Scientist: What surface does this 83-residue minibinder cover on its target, a GYD domain-containing protein from Chloroflexota?

The target is: MLFMVELTHGPETCIAARDPLITETDARHFLEIKSIAIDHNVKIINGWSFPIGHQLWYVVEAEESHAIAEVFKDSRAASWNTVRINPVVNHDEFVEKILEPILNS

The starting binder is: DVFRFAREGGRRIVEETGREEHYDLIQNVAVIRALADEPEVRDAELSAAIRKYPQLAPIYEEVAEGAGLSDDEIVERFLERLR

Here is the predicted structure of the unmutated complex.
Amino acid sequence: MLFMVELTHGPETCIAARDPLITETDARHFLEIKSIAIDHNVKIINGWSFPIGHQLWYVVEAEESHAIAEVFKDSRAASWNTVRINPVVNHDEFVEKILEPILNS
Amino acid sequence: DVFRFAREGGRRIVEETGREEHYDLIQNVAVIRALADEPEVRDAELSAAIRKYPQLAPIYEEVAEGAGLSDDEIVERFLERLR
């Protein structure tokens, strides 16, 4: 099952604004996010960042959202971000299963 | 390092202005500098910084051009525009 994970923070909570020891700890754990995801049976499909906007996004594959929450907790991403986890469908599946049935009804 | 400048320069501005959102101003400089070798991405991020802070555009444009401004010069230019 696919999920979109959205990370947001403000300039005052950004990893760069924190105490230097906390910054290093959070950054080092965040670097390990792919291996942490594997430990939780979560596959990171892709990830993006908009640094000026203080936003990050990940598309992940998992059986349930709780495992995803543990990944972002264990990678410490949740210590400097608000984390939102939503189930998603890809464009082709959305068209085939939702839009086309509406148009053909 | 990039994190030290962003933290220390941002702290100076926030102390002078009393506004914590101003940590953003130096963090944006650090992002633009880090993308020097990716000019299409750098210019997109520059445009985003300018949309966010239009009156600071000359400073961000000089940073993007690689004008050789020191960290202290950048902080002082932000403070001059914010006073």
């Amino acid at each position: 099952m696919l999920f979109m994970v959205e990370l947001t923070h403000g300039p005052e909570t950004c990893i760069a604004a924190r105490d230097p020891l906390i910054t290093e700890t959070d950054a080092r754990h965040f670097l390990e996010i792919k291996s942490i995801a594997i430990d939780h049976n979560v596959k990171i499909i892709n990830g993006w960042s908009f640094p000026i906007g203080h936003q990050l996004w990940y598309v992940v594959e998992a059986e349930e959202s709780h495992a995803i929450a543990e990944v972002f907790k264990d990678s410490r991403a949740a210590s400097w971000n608000t984390v939102r986890i939503n189930p998603v469908v890809n464009h082709d599946e959305f068209v085939e299963k939702i839009l086309e049935p509406i148009l053909n009804s | 390092d990039v994190f030290r400048f962003a933290r220390e320069g941002g702290r100076r501005i926030v102390e002078e202005t009393g506004r914590e959102e101003h940590y953003d101003l130096i963090q944006n400089v650090a992002v633009i500098r880090a993308l020097a070798d990716e000019p299409e991405v750098r210019d997109a991020e520059l445009s985003a910084a300018i949309r966010k802070y239009p009156q600071l555009a000359p400073i961000y444009e000089e940073v993007a051009e690689g004008a050789g401004l020191s960290d202290d010069e950048i902080v002082e230019r932000f403070l001059e525009r914010l006073r």

Colleague: It covers two largely nonpolar patches. One runs through loop and helix from target P11 to P20, and the other centres on target F50, P51 and I52, beside H54. All structures and binding changes here are computed predictions, unconfirmed by measurement.

Scientist: Binder R51, in helix 3, has no stable target contact. Does R51E do anything to binding?

Colleague: Yes, it is predicted to strengthen it, and this design becomes the baseline, the best so far, on which further mutations are made. The glutamate has no stable contact either, so contacts don't explain the gain.

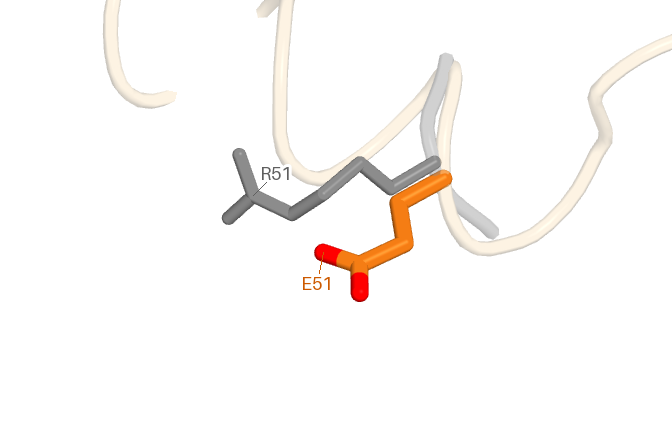
R51E, with the old side chain gray and the new one orange; target residues, blue in close-ups, are too distant to appear. The close-ups each come from a single predicted structure, whose polar contacts are dashed; the text goes by what most predictions agree on, which may be fewer bonds.

Scientist: Binder Q27, in helix 2, hydrogen-bonds to the backbone of target P11 and touches P11 and C14. Weaker or stronger with Q27L?

Colleague: Weaker, in the prediction. Leucine keeps both neighbours and adds target A16, but its side chain cannot hydrogen-bond. The extra nonpolar contact probably doesn't repay that loss.

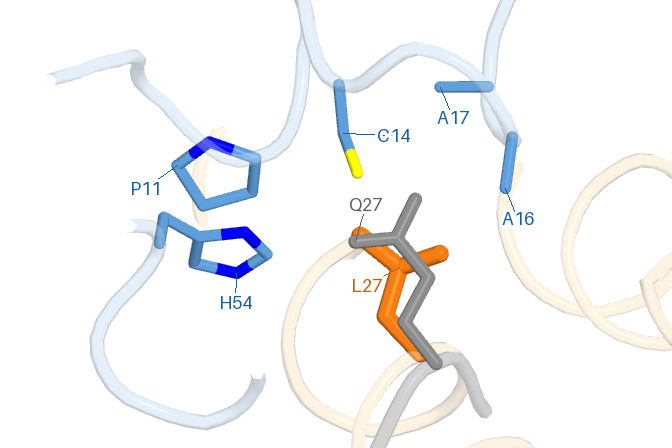
Q27L with target P11, C14, A16, A17 and H54.

Scientist: Binder E20, in helix 2, only grazes target E12. Is E20R better, worse or the same as the baseline?

Colleague: Worse, as modelled. Arginine rests against E12, an appealing charge match, but binder E45 loses its hydrogen bond to the target I52 backbone. That distant loss may outweigh the local gain.

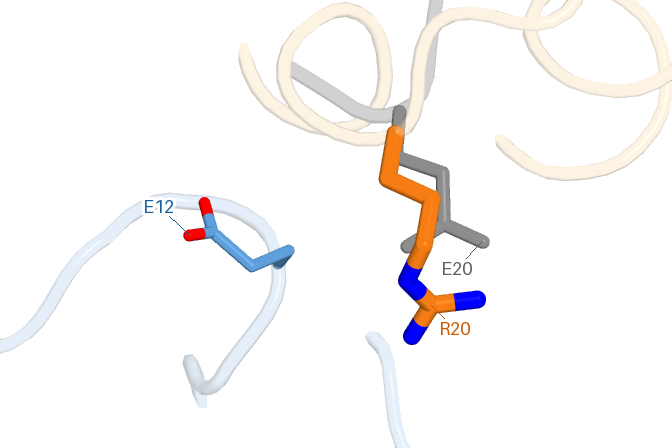
E20R with target E12.

Scientist: Binder K52, in helix 3, hydrogen-bonds to the backbone of target I52. With K52D, does the binder hold on any differently?

Colleague: Yes, its predicted hold is far weaker, and it has no reliable placement. Aspartate is shorter, oppositely charged and unable to donate that bond, which may be why.

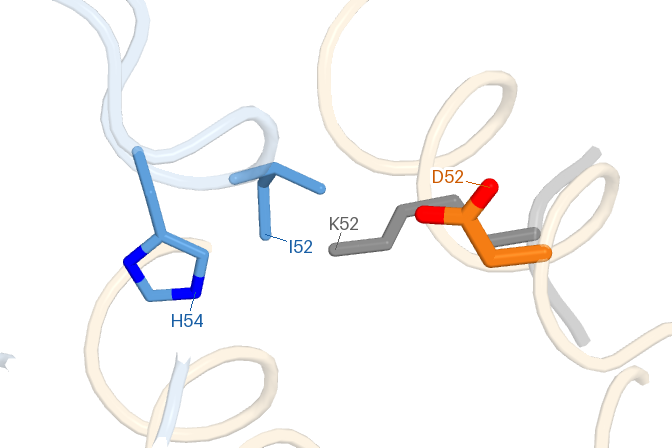
K52D with target I52 and H54.

Scientist: Binder A49, also in helix 3, sits against target I52. How would you categorise A49R?

Colleague: As sharply reducing predicted affinity. No dependable binding arrangement emerges, plausibly because a long, charged arginine cannot fit where a methyl group meets the target.

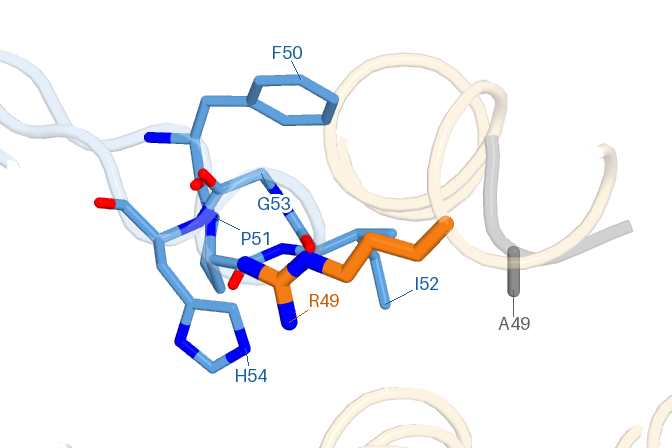
A49R laid onto the earlier design's pose, with target F50, P51, I52, G53 and H54.

Scientist: Binder Y23, in helix 2, touches target P11 and A17 in the baseline, and binder K52 makes that backbone bond. Does Y23K+K52S affect binding?

Colleague: Yes, it is predicted to weaken it greatly, leaving the binder's position uncertain. Lysine may suit the nonpolar patch poorly, and serine may be too short for the bond, but their effects can't be separated.

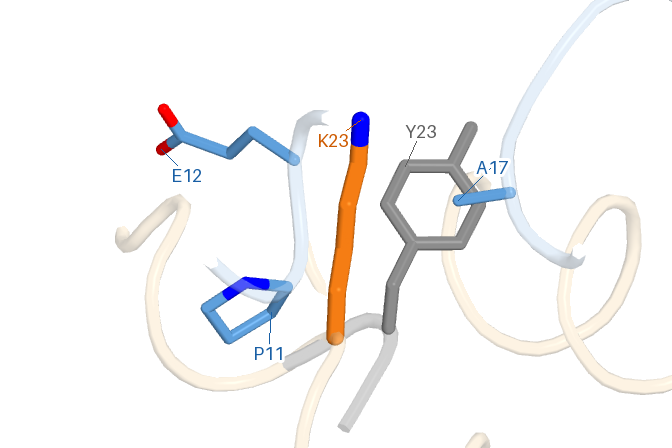
Y23K with target P11, E12 and A17.

Scientist: Binder R7, in helix 1, lies against target P20, while binder E20 skims target E12. Weaker or stronger with R7S+E20K?

Colleague: Far weaker, by prediction, with no trustworthy model of the complex. Serine probably gives up the proline contact, though a positive charge at position 20 has already fared poorly, so either could contribute.

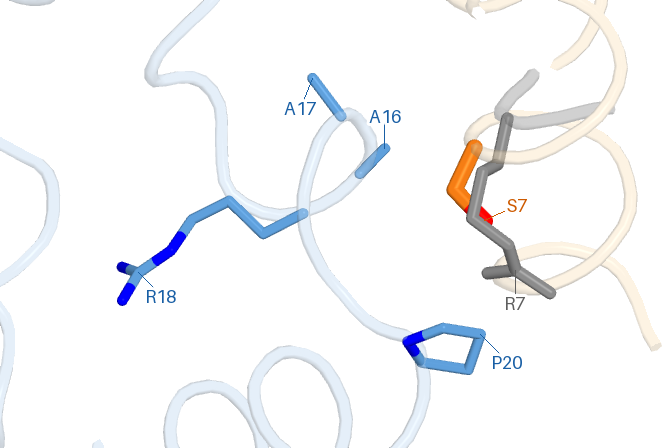
R7S with target A16, A17, R18 and P20.

Scientist: Binder D24, in helix 2, touches target P11 and hydrogen-bonds to target H54. Is D24E better, worse or the same?

Colleague: Much worse, as computed, and the binder cannot be placed with confidence. The charge is unchanged, which suggests that even one extra methylene upsets the geometry at the histidine.

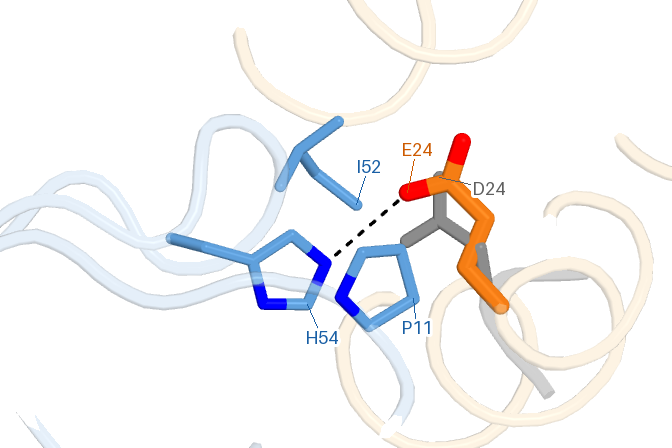
D24E with target P11, I52 and H54.

Scientist: If R7F replaces the binder arginine beside target P20, does the hold change?

Colleague: Yes, the binder is expected to lose much of its hold, and its contacts become uncertain. Aromatic rings often stack well on proline, but this site may need arginine's reach, flexibility or charge.

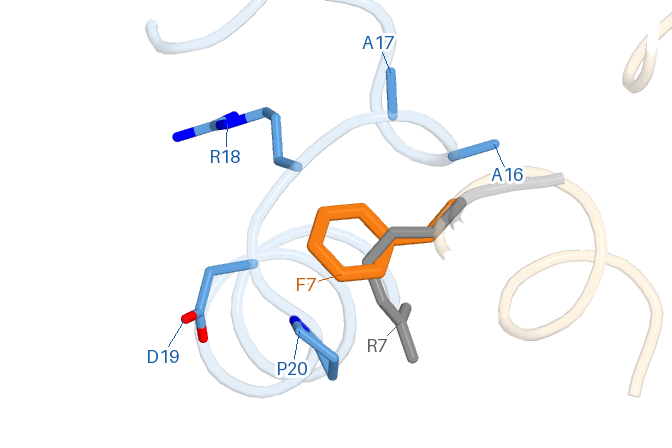
R7F with target A16, A17, R18, D19 and P20.

Scientist: Binder V31, in helix 2, nestles against target P51 and I52. Does V31I enhance affinity, reduce it or leave it alone?

Colleague: It reduces predicted affinity. Isoleucine meets the same residues, so the contacts offer no clear explanation. Perhaps the added carbon crowds an already snug fit.

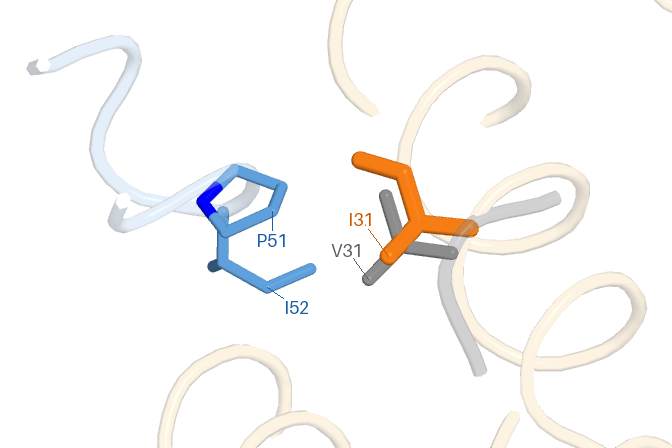
V31I with target P51 and I52.

Scientist: Binder F3, in helix 1, touches target A16 and T23, and binder N28, in helix 2, touches target I52. Does F3V+N28Q do anything to binding?

Colleague: Yes, it weakens predicted binding severely, and no convincing interface forms. Valine offers less nonpolar surface and glutamine may be too long, but neither is tested alone.

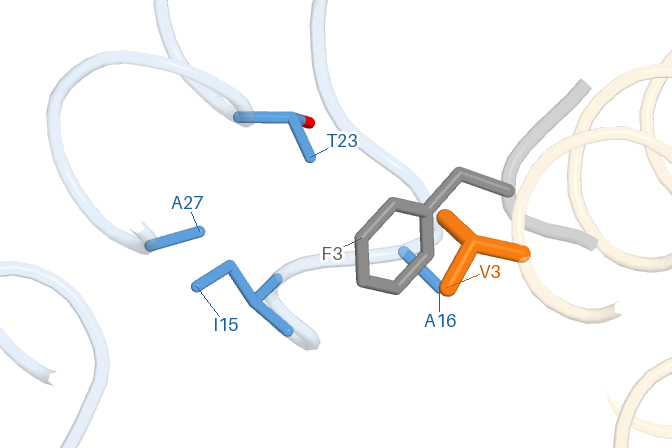
F3V with target I15, A16, T23 and A27.

Scientist: The baseline still carries only R51E, with binder Y23 against target P11 and A17. Weaker or stronger with Y23L?

Colleague: Stronger, as modelled, so it joins the baseline. Leucine keeps P11 and drops A17, while binder E20 gains contact with target E12. A compact, uncharged side chain may let helix 2 seat better against this loop.

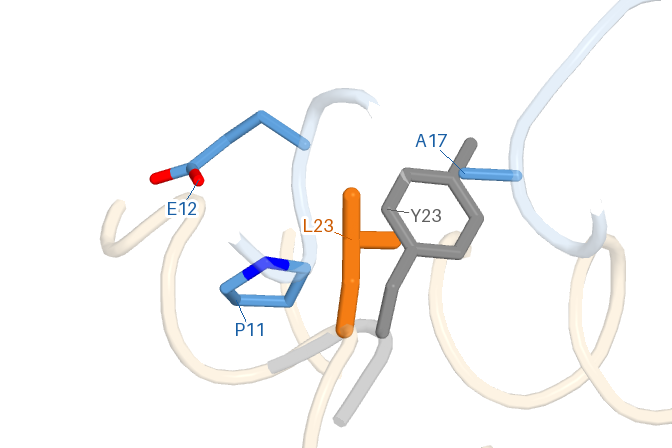
Y23L with target P11, E12 and A17.

Scientist: Binder I32, in helix 2, makes no lasting target contact. Is I32L better, worse or the same?

Colleague: About the same, by prediction, so I32 stays. Leucine doesn't engage the target either, and is probably a near-equivalent replacement.

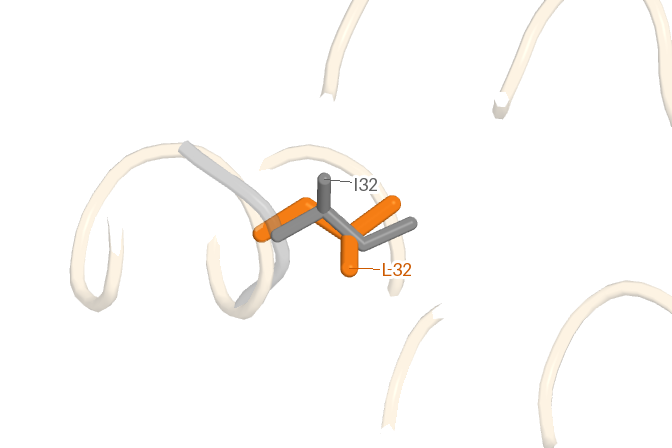
I32L, with no target residue near enough to draw.

Scientist: Binder V41, in helix 3, also lacks a regular partner on the target. Does V41L change the hold?

Colleague: Not really; the expected hold is much as before, and V41 stays. Even the longer leucine finds no consistent contact.

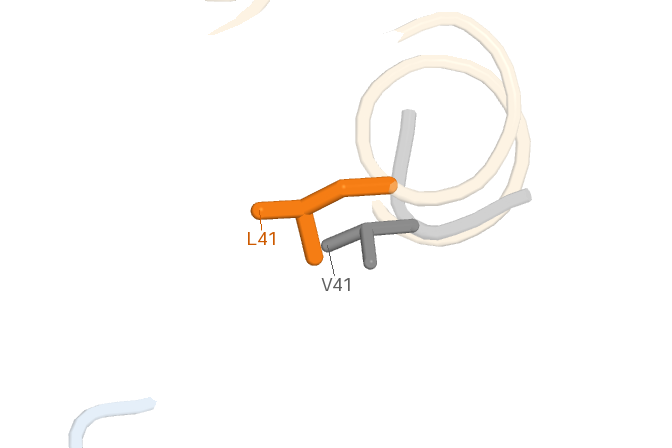
V41L, with no target residue within drawing range.

Scientist: Binder A67 sits in a loop, without sustained target contact. Which category fits A67E?

Colleague: Roughly affinity-neutral in the predictions, and it isn't kept. Glutamate gains no target partner, so its charge probably matters little there.

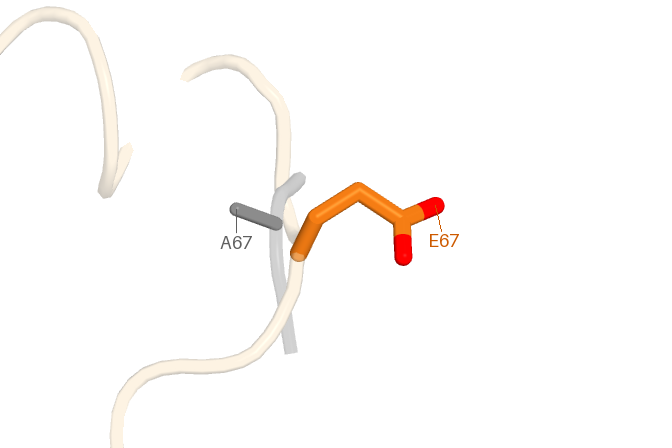
A67E, with the target too distant to show.

Scientist: In helix 3, binder E45 touches target F50 and I52 and hydrogen-bonds to the I52 backbone, while binder L46 has no stable contact. Does E45M+L46A affect binding?

Colleague: Yes, it strengthens predicted binding, and both mutations enter the baseline. Methionine gives up the bond but lies across target F50, P51 and I52, while A46 stays out of the interface. A flexible hydrophobic chain plausibly suits that patch better than a carboxylate, though neither mutation can be credited alone.

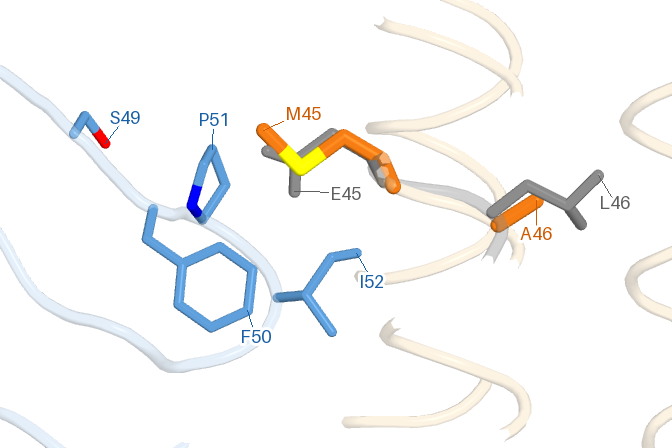
E45M+L46A with target S49, F50, P51 and I52.

Scientist: Binder R7 still rests on target P20. Weaker or stronger with R7K?

Colleague: Weaker, as computed, even though lysine touches target A17 and R18 as well as P20. Positive charge and added contacts are apparently not enough. Arginine's length or flat guanidinium group may matter, which also fits the serine and phenylalanine designs.

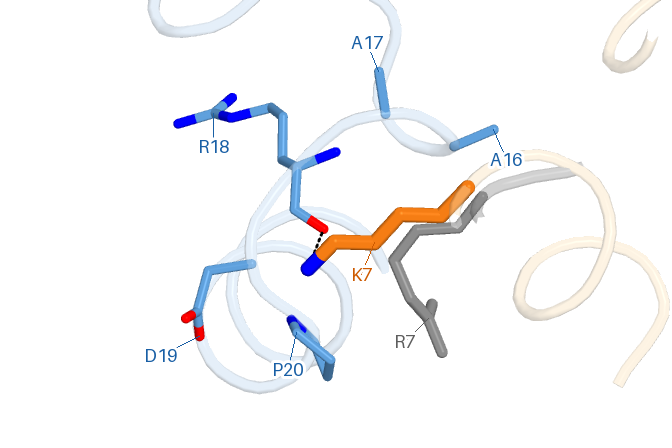
R7K with target A16, A17, R18, D19 and P20.

Scientist: Neither binder V2, in helix 1, nor binder G68, in a loop, consistently meets the target. Is V2L+G68D better, worse or the same?

Colleague: About the same in the predictions, so the baseline stands. Both new residues remain outside the interface, and binder R7 picks up target A17 without evident benefit.

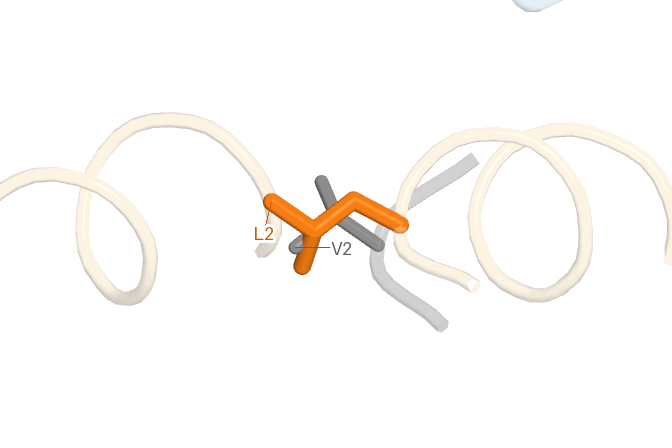
V2L, with no target residue close enough to appear.

Scientist: Which design is best overall?

Colleague: The one carrying Y23L+E45M+L46A+R51E. It is predicted to bind far better than the start, and its interface is modelled with confidence.

Its sequence is: DVFRFAREGGRRIVEETGREEHLDLIQNVAVIRALADEPEVRDAMASAAIEKYPQLAPIYEEVAEGAGLSDDEIVERFLERLR

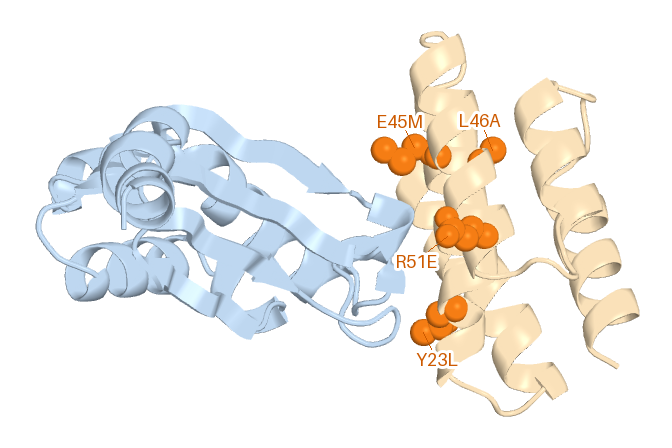
The whole final complex, with the target pale blue, the binder pale orange and side chains that differ from the start as orange spheres.

Scientist: So what does this target want from a binder?

Colleague: The predictions favor closely fitted nonpolar contacts, anchored by hydrogen bonds. Over target F50, P51 and I52, that means binder V31, small alanines at 48 and 49, and M45, introduced together with A46. Binder N28 also meets I52. On the other patch, they favor leucine at binder position 23 against target P11 and E12, and arginine at 7 against target P20, with the ring of binder F3 covering target A16.

The polar anchors are binder D24 to target H54, binder Q27 to the target P11 backbone, and binder K52 to the target I52 backbone. The predictions argue against removing those bonding groups, lengthening D24, enlarging V31 or A49, replacing R7, or putting a positive charge at binder position 20. Away from the interface, most of the mutations make little difference, although glutamate is favored at binder position 51.